# A nanobody against the helical face of a NifU-like protein

The binder covers a largely helical surface of the NifU-like protein from [Eubacterium] brachy, where nonpolar side chains are bordered by polar and acidic ones. The target sequence may represent one domain of the protein.

Target sequence: MGETINNIKAILDQIRPFLQRDGGDIEFVEYIEDKKTVVVKLQGACSGCPGAQMTLKGVVENVMKEALPEDVQYVEAVAF

Starting nanobody: QVQLVESGGGVVQPGRSLRLSCAASGSLDFPIETGWYRQAPGKQRELVASIRGFSGKTNYADSVKGRFTISRDNSKNTMYLQMNSLKPEDTAVYYCYAEEFIFDATFEYRVERYWGQGTQVTVSS

Predicted complex (target, then binder):
Amino acid sequence: MGETINNIKAILDQIRPFLQRDGGDIEFVEYIEDKKTVVVKLQGACSGCPGAQMTLKGVVENVMKEALPEDVQYVEAVAF
Amino acid sequence: QVQLVESGGGVVQPGRSLRLSCAASGSLDFPIETGWYRQAPGKQRELVASIRGFSGKTNYADSVKGRFTISRDNSKNTMYLQMNSLKPEDTAVYYCYAEEFIFDATFEYRVERYWGQGTQVTVSS
């Protein structure tokens, strides 16, 4: 639904400044409604570091679950 | 660092209405939830009503459903609790609260909760 996707994008936009301080970024890719999963792409310094990617994915997932607990349960990052 | 200030409390007769306001000193950067708790003498603080920061979904304690309405005006950084059909058991100090994510470092965050000072509501004849 468009309302949920707008809320997801708003949450990601509020996270982005903290990533950008360290040369990273995050991009919305898609929302899989029936799996309550947000797919994102990690960019910049974050994209080349598997440990950093896993930690950031976990942070974004926890933030999404706390902010939109009825709509989001998982966050997945796409690889290059 | 955000300060919350309640107003609108007072003494009213049963069946009357009051509207509480909660003004924030500034906008929250990453809001999670805002709402109202109350504490009657000798009792623990209990949730009355809340609004989720992103979805806007509201939640109410069973004891106030249908009588109380929470709303917000983001342009004024102010939240409201409309209390109708007040009963003596609604007598309490009402506290507004707000929660937000605080990002301290790239991979570190915490949840911060702010409380107002409280406003007394007394329902008696």

All structures and binding effects here come from prediction rather than measurement. Numbering runs sequentially along each chain, with no antibody scheme applied. Mutations are always in the binder, and each trial is compared with the parent, the best design up to that point.

## CDR2 and the rim of the site

Trial 1. With R52Y/K57R in place, the binder is predicted to bind better. Position 52 trades a hydrogen bond to the backbone of target E66 for a contact with P69. R57 keeps the salt bridge to target E70 and also reaches D71. Aromatic rings suit proline, and arginine can span neighbouring carboxylates, so either mutation could contribute. Both carry forward.

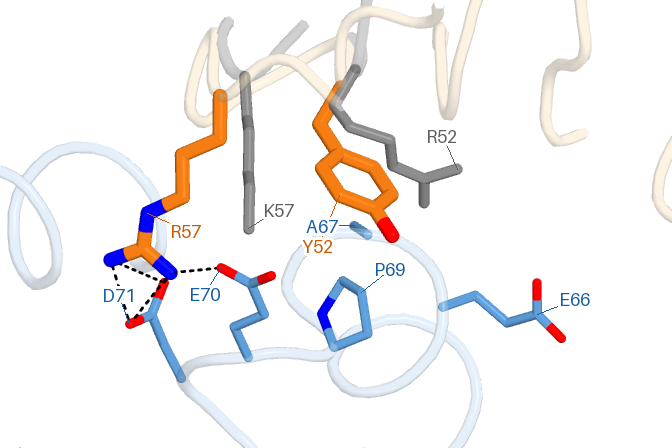
R52Y/K57R beside target E66, P69, E70 and D71, with old side chains gray, new ones orange and target residues blue. In every panel, a dashed line is a polar contact in that particular model; the text follows the consensus of the predictions, so the two can differ.

Trial 2. I32V/F54W seems to hurt predicted binding badly. In the parent, I32 grazes target E66 and F54 lies against N7, A10, I11 and A67. The variant cannot be placed reliably. Tryptophan may be too bulky here, but the valine's effect is not separable.

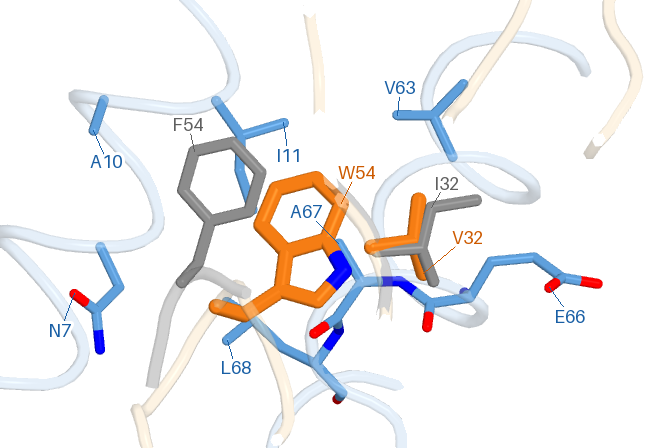
I32V/F54W overlaid on the parent's pose, near target N7, A10, I11, E66 and A67.

Trial 3. Due to S55H/T106K, the modelled interaction is severely undermined. S55 sits lightly against target E3, N7 and L68, while T106 hydrogen-bonds to D22 and the F18 backbone. Lysine might seem a natural partner for D22, but no dependable binding geometry emerges, and either larger side chain could be responsible.

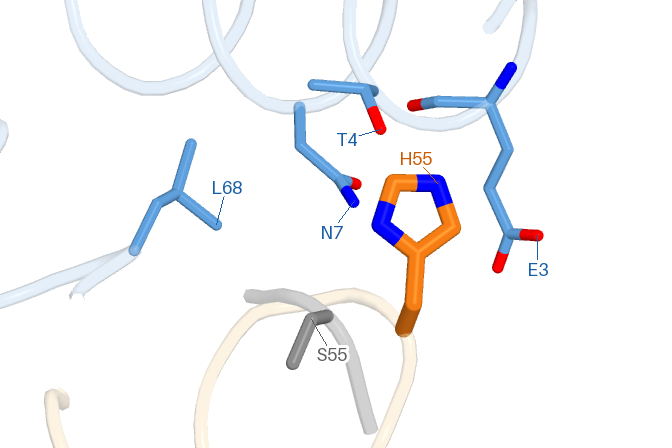
S55H overlaid on the parent's pose, near target E3, T4, N7 and L68.

## CDR1 and the neighbouring loops

Trial 4. D29E/F30Y/S55G/F103L is predicted to be far weaker than the parent. There, F30 rests on target I11, Q14, I15 and V63, F103 meets F18, and D29 and S55 make only glancing contact. A hydroxyl at 30 might sit poorly on this mostly nonpolar patch, but the variant's placement is too uncertain to tell.

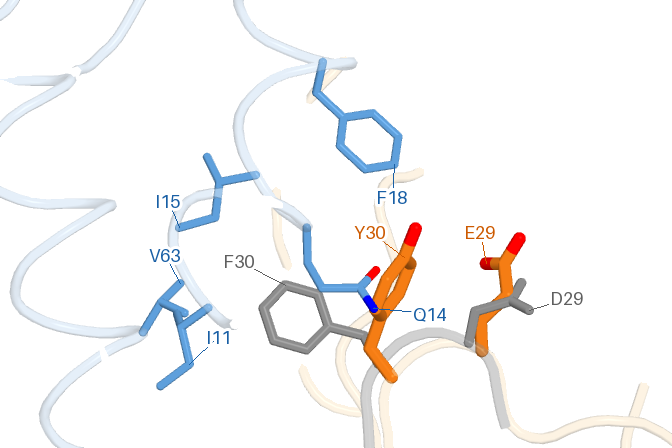
D29E/F30Y overlaid on the parent's pose, near target I11, Q14, I15, F18 and V63.

Trial 5. With F30N/I32T/R57Y/F103I, the binder is expected to bind worse. CDR1 exchanges hydrophobic side chains for polar ones, position 57 loses the charge that pairs with target E70 and D71, and the ring against F18 goes. The model settles on no trustworthy arrangement, so the cost cannot be apportioned.

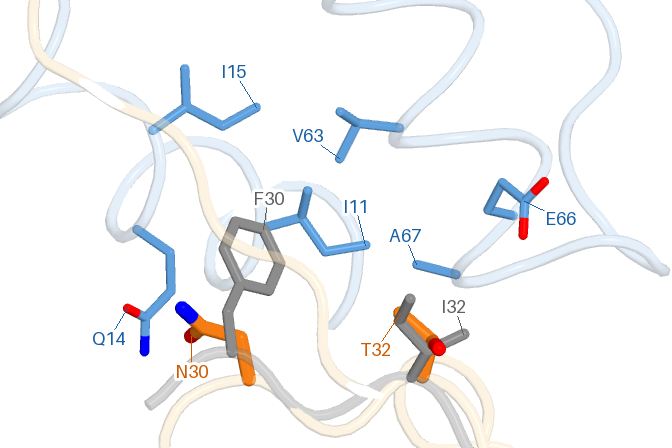
F30N/I32T overlaid on the parent's pose, near target I11, I15, V63 and E66.

Trial 6. S55P/N59S appears very damaging to predicted binding. Both original residues are peripheral, with S55 near target E3, N7 and L68, and N59 brushing E70. Such light contacts do not explain why the binding mode becomes uncertain, though proline may distort CDR2.

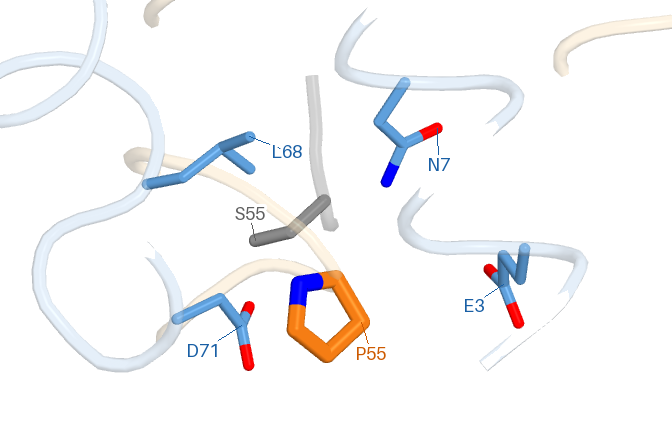
S55P near target E3, N7, L68 and D71.

## CDR3 and the helix running from Q14 to D22

Trial 7. Through E99R/T106G, the computed interaction is reinforced. E99 has no lasting partner, whereas R99 forms a salt bridge with target E66. G106 gives up threonine's contacts, including the bond to F18, and hydrogen-bonds to D22 through its backbone. Binder F107 gains contact with L19 and D22, and Y109 bonds to N62. Charge pairing and a closer-fitting loop are both plausible causes. Both mutations are kept.

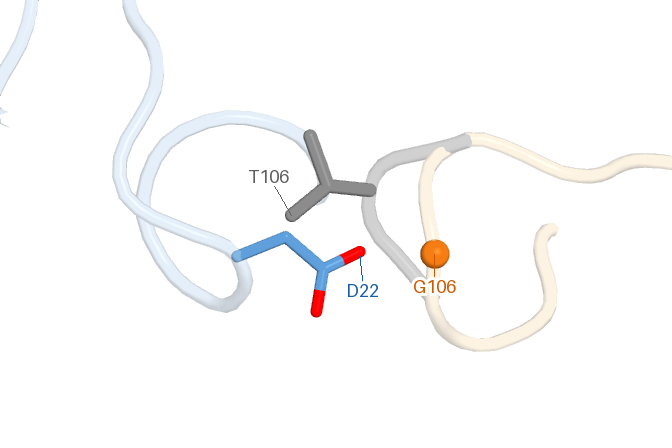
T106G beside target D22, with the parent overlaid on the new pose.

Trial 8. F30I comes out stronger than the parent in the prediction. The ring's contacts with target Q14, I15 and V63 give way to a hydrogen bond from the I30 backbone to Q14. Binder D29 also settles against Q14, and F54 against A67. Since a backbone bond needs no particular side chain, isoleucine probably helps by letting the loops reseat. It joins the parent.

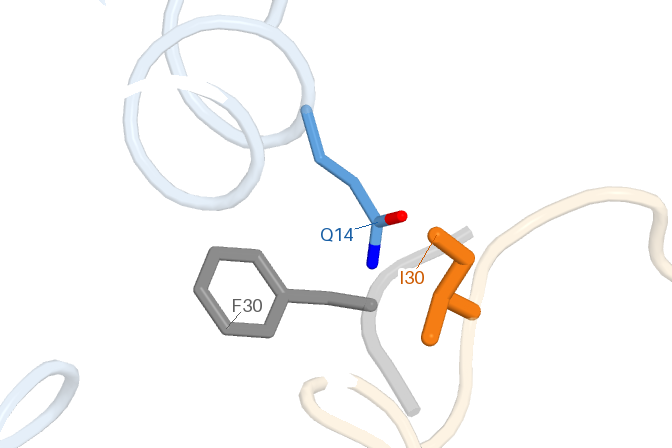
F30I beside target Q14, with the parent overlaid on the new pose.

Trial 9. Carrying F107Y/Y109S, the binder is predicted to bind worse. Y107 stays against target D22 and L56, exchanges L19 for A52, and hydrogen-bonds to the D22 and G24 backbone. Y109 had covered V59 and N62, but serine only skims V59. The I30 bond to Q14 also disappears. Losing the ring at 109 is a plausible cost, though it is not tested alone.

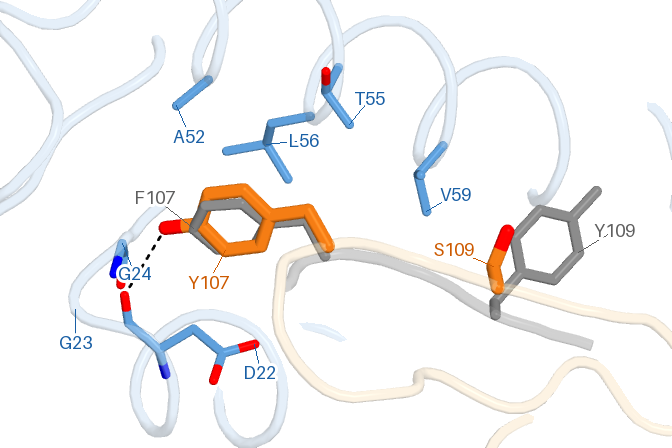
F107Y/Y109S near target D22, G24, A52, L56 and V59.

Trial 10. A105P looks about neutral for predicted binding. Alanine and proline alike only brush target R21 and D22, although binder D104 loses its backbone hydrogen bond to R21. The CDR3 tip apparently tolerates proline, and the parent stays unchanged.

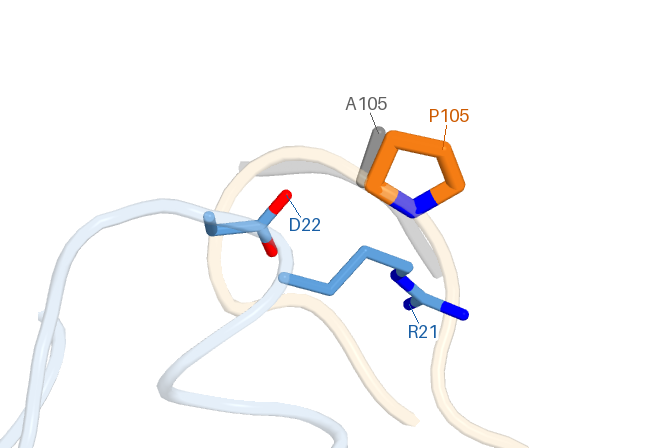
A105P beside target R21 and D22.

## The E70 loop and the L19–L56 patch

Trial 11. R57L sharply undermines the modelled interaction. Leucine still lies against target E70 but cannot form arginine's salt bridge. With no other mutation present, this suggests that the acidic loop needs a positive partner and that nonpolar contact is a poor substitute.

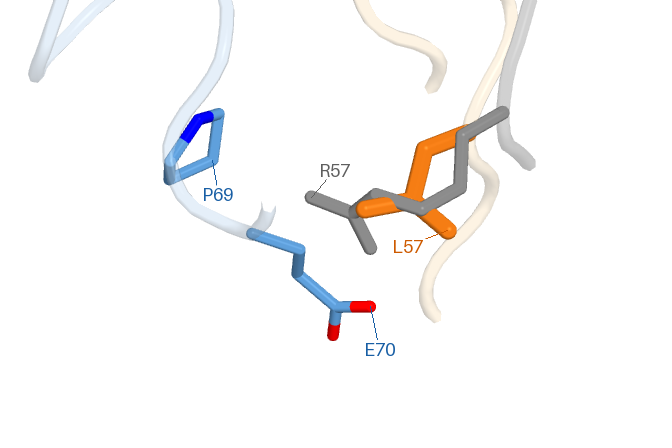
R57L beside target P69 and E70.

Trial 12. Against the parent, Y52L/F107R is computed to be much weaker. L52 retains the contact with target P69. F107 had nestled among L19, D22, G24 and L56, with a backbone bond to D22, whereas R107 only grazes D22, A52 and V59. Binder I30 and F103 also lose their backbone bonds. Arginine probably suits this partly hydrophobic patch poorly despite the nearby aspartate, although L52 may share the cost.

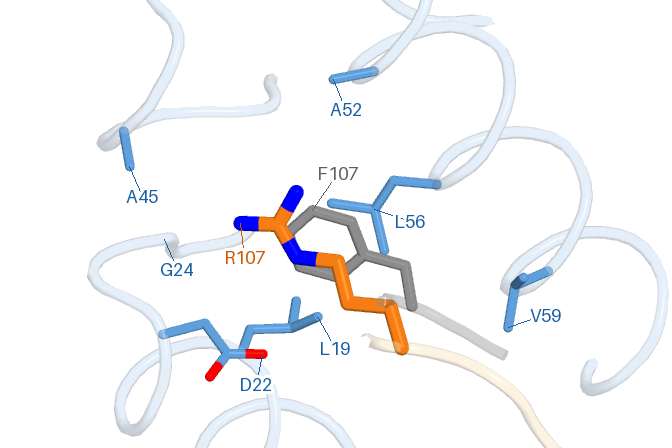
F107R near target L19, D22, G24, A52, L56 and V59.

## CDR1 and the surface around I15

Trial 13. With I30V/S55A, predicted binding is far worse. In the parent, the I30 backbone bonds to target Q14, and S55 just reaches N7 and L68. These modest mutations leave no credible placement, which the contacts do not explain. Every replacement of S55 so far accompanies a large predicted loss, but always alongside other mutations.

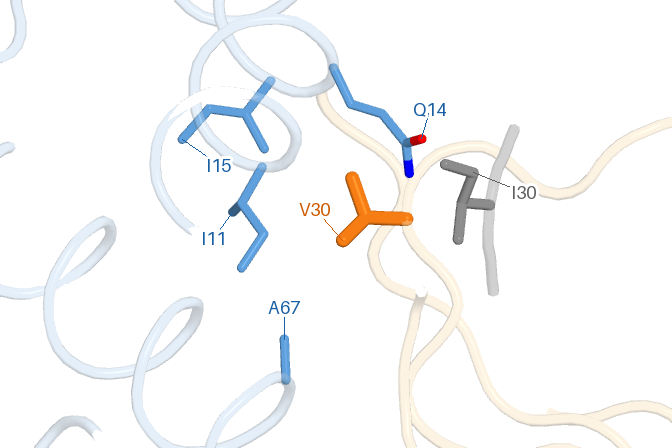
I30V overlaid on the parent's pose, near target I11, Q14, I15 and A67.

Trial 14. I30H/F54S seems to cost a great deal of predicted binding. Serine removes the ring covering target A10, I11 and A67, and histidine brings a polar ring to the position beside Q14. The variant's orientation is unresolved, so lost hydrophobic cover is only a possible explanation.

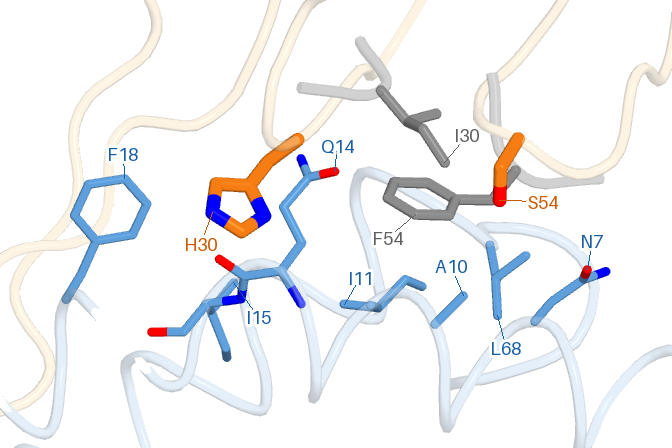
I30H/F54S overlaid on the parent's pose, near target A10, I11, Q14 and I15.

Trial 15. Owing to I30L/G106N, the computed interaction is greatly weakened. L30 leans on target Q14, I15 and F18 in place of the backbone bond to Q14, while N106 preserves the bond to D22. Binder D29 loses contact with Q14, and F54 with A10. The loops may fit less well despite the added side-chain contact, but neither mutation is isolated.

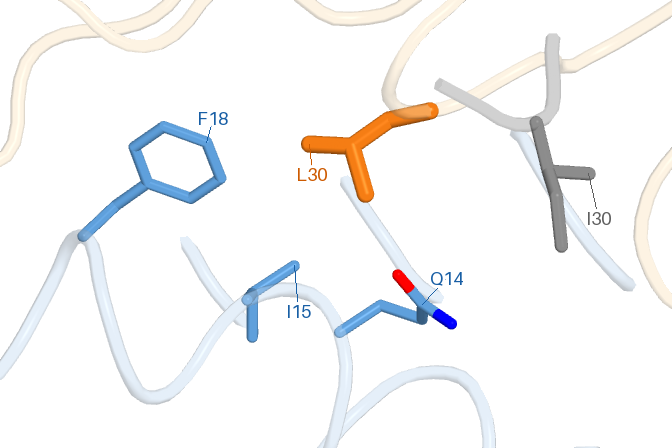
I30L near target Q14, I15 and F18, with the parent overlaid on the new pose.

Trial 16. I32L/F103I/A105P/F107Y is predicted to be stronger than the parent. L32 extends the contact with target E66 to A67. I103 keeps I15, F18 and the backbone bond to R21, exchanging V63 for V59. P105 remains peripheral. Y107 lies against L19, D22, T55 and L56 and hydrogen-bonds to the backbone of L19, D22 and G24. The backbone bond to Q14 passes from binder I30 to D29.

Tyrosine plausibly suits a hydrophobic patch edged by exposed backbone, and its presence here, with Y109 intact, points toward Y109S as the liability in trial 9. No single mutation can take the credit, and all are kept.

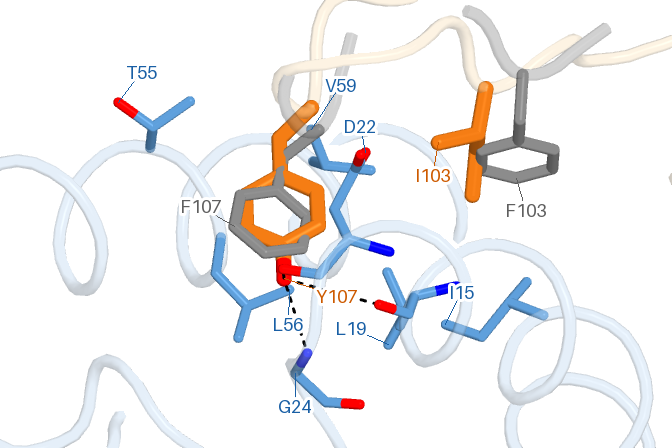
F103I/F107Y near target I15, L19, D22, G24, T55, L56 and V59.

## What the target wants from a binder

The best design overall comes from trial 16 and carries F30I/I32L/R52Y/K57R/E99R/F103I/A105P/T106G/F107Y. It is predicted to bind far better than the starting nanobody, and its interface is modelled with confidence.

Final nanobody: QVQLVESGGGVVQPGRSLRLSCAASGSLDIPLETGWYRQAPGKQRELVASIYGFSGRTNYADSVKGRFTISRDNSKNTMYLQMNSLKPEDTAVYYCYAREFIIDPGYEYRVERYWGQGTQVTVSS

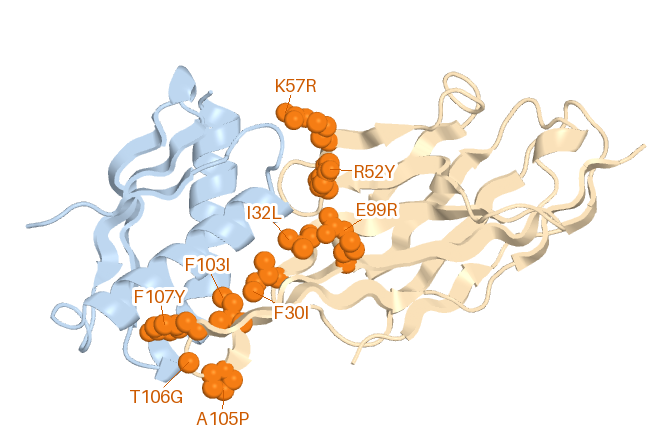
The final complex, with the target pale blue, the binder pale orange and side chains that differ from the start as orange spheres.

The predictions favor hydrophobic cover across the helices. Binder I30 and I103 meet target I15 and F18, F54 covers A10 and I11, L32 reaches A67, and F101 lies over V63. At the edges they favor positive charge, with binder R57 pairing with target E70 and R99 with E66.

Tyrosines serve the remaining patches: binder Y52 at target P69, Y109 at N62, and Y107 between L19 and L56, where it also bonds to backbone. Near target D22, the favored design uses glycine at 106 and a backbone hydrogen bond.

The clearest thing to avoid is removing the charge at 57. On evidence from combined mutations only, the predictions also discourage polar side chains at 30, a much smaller or larger one at 54, replacing S55, lysine or asparagine at 106, arginine at 107 and serine at 109.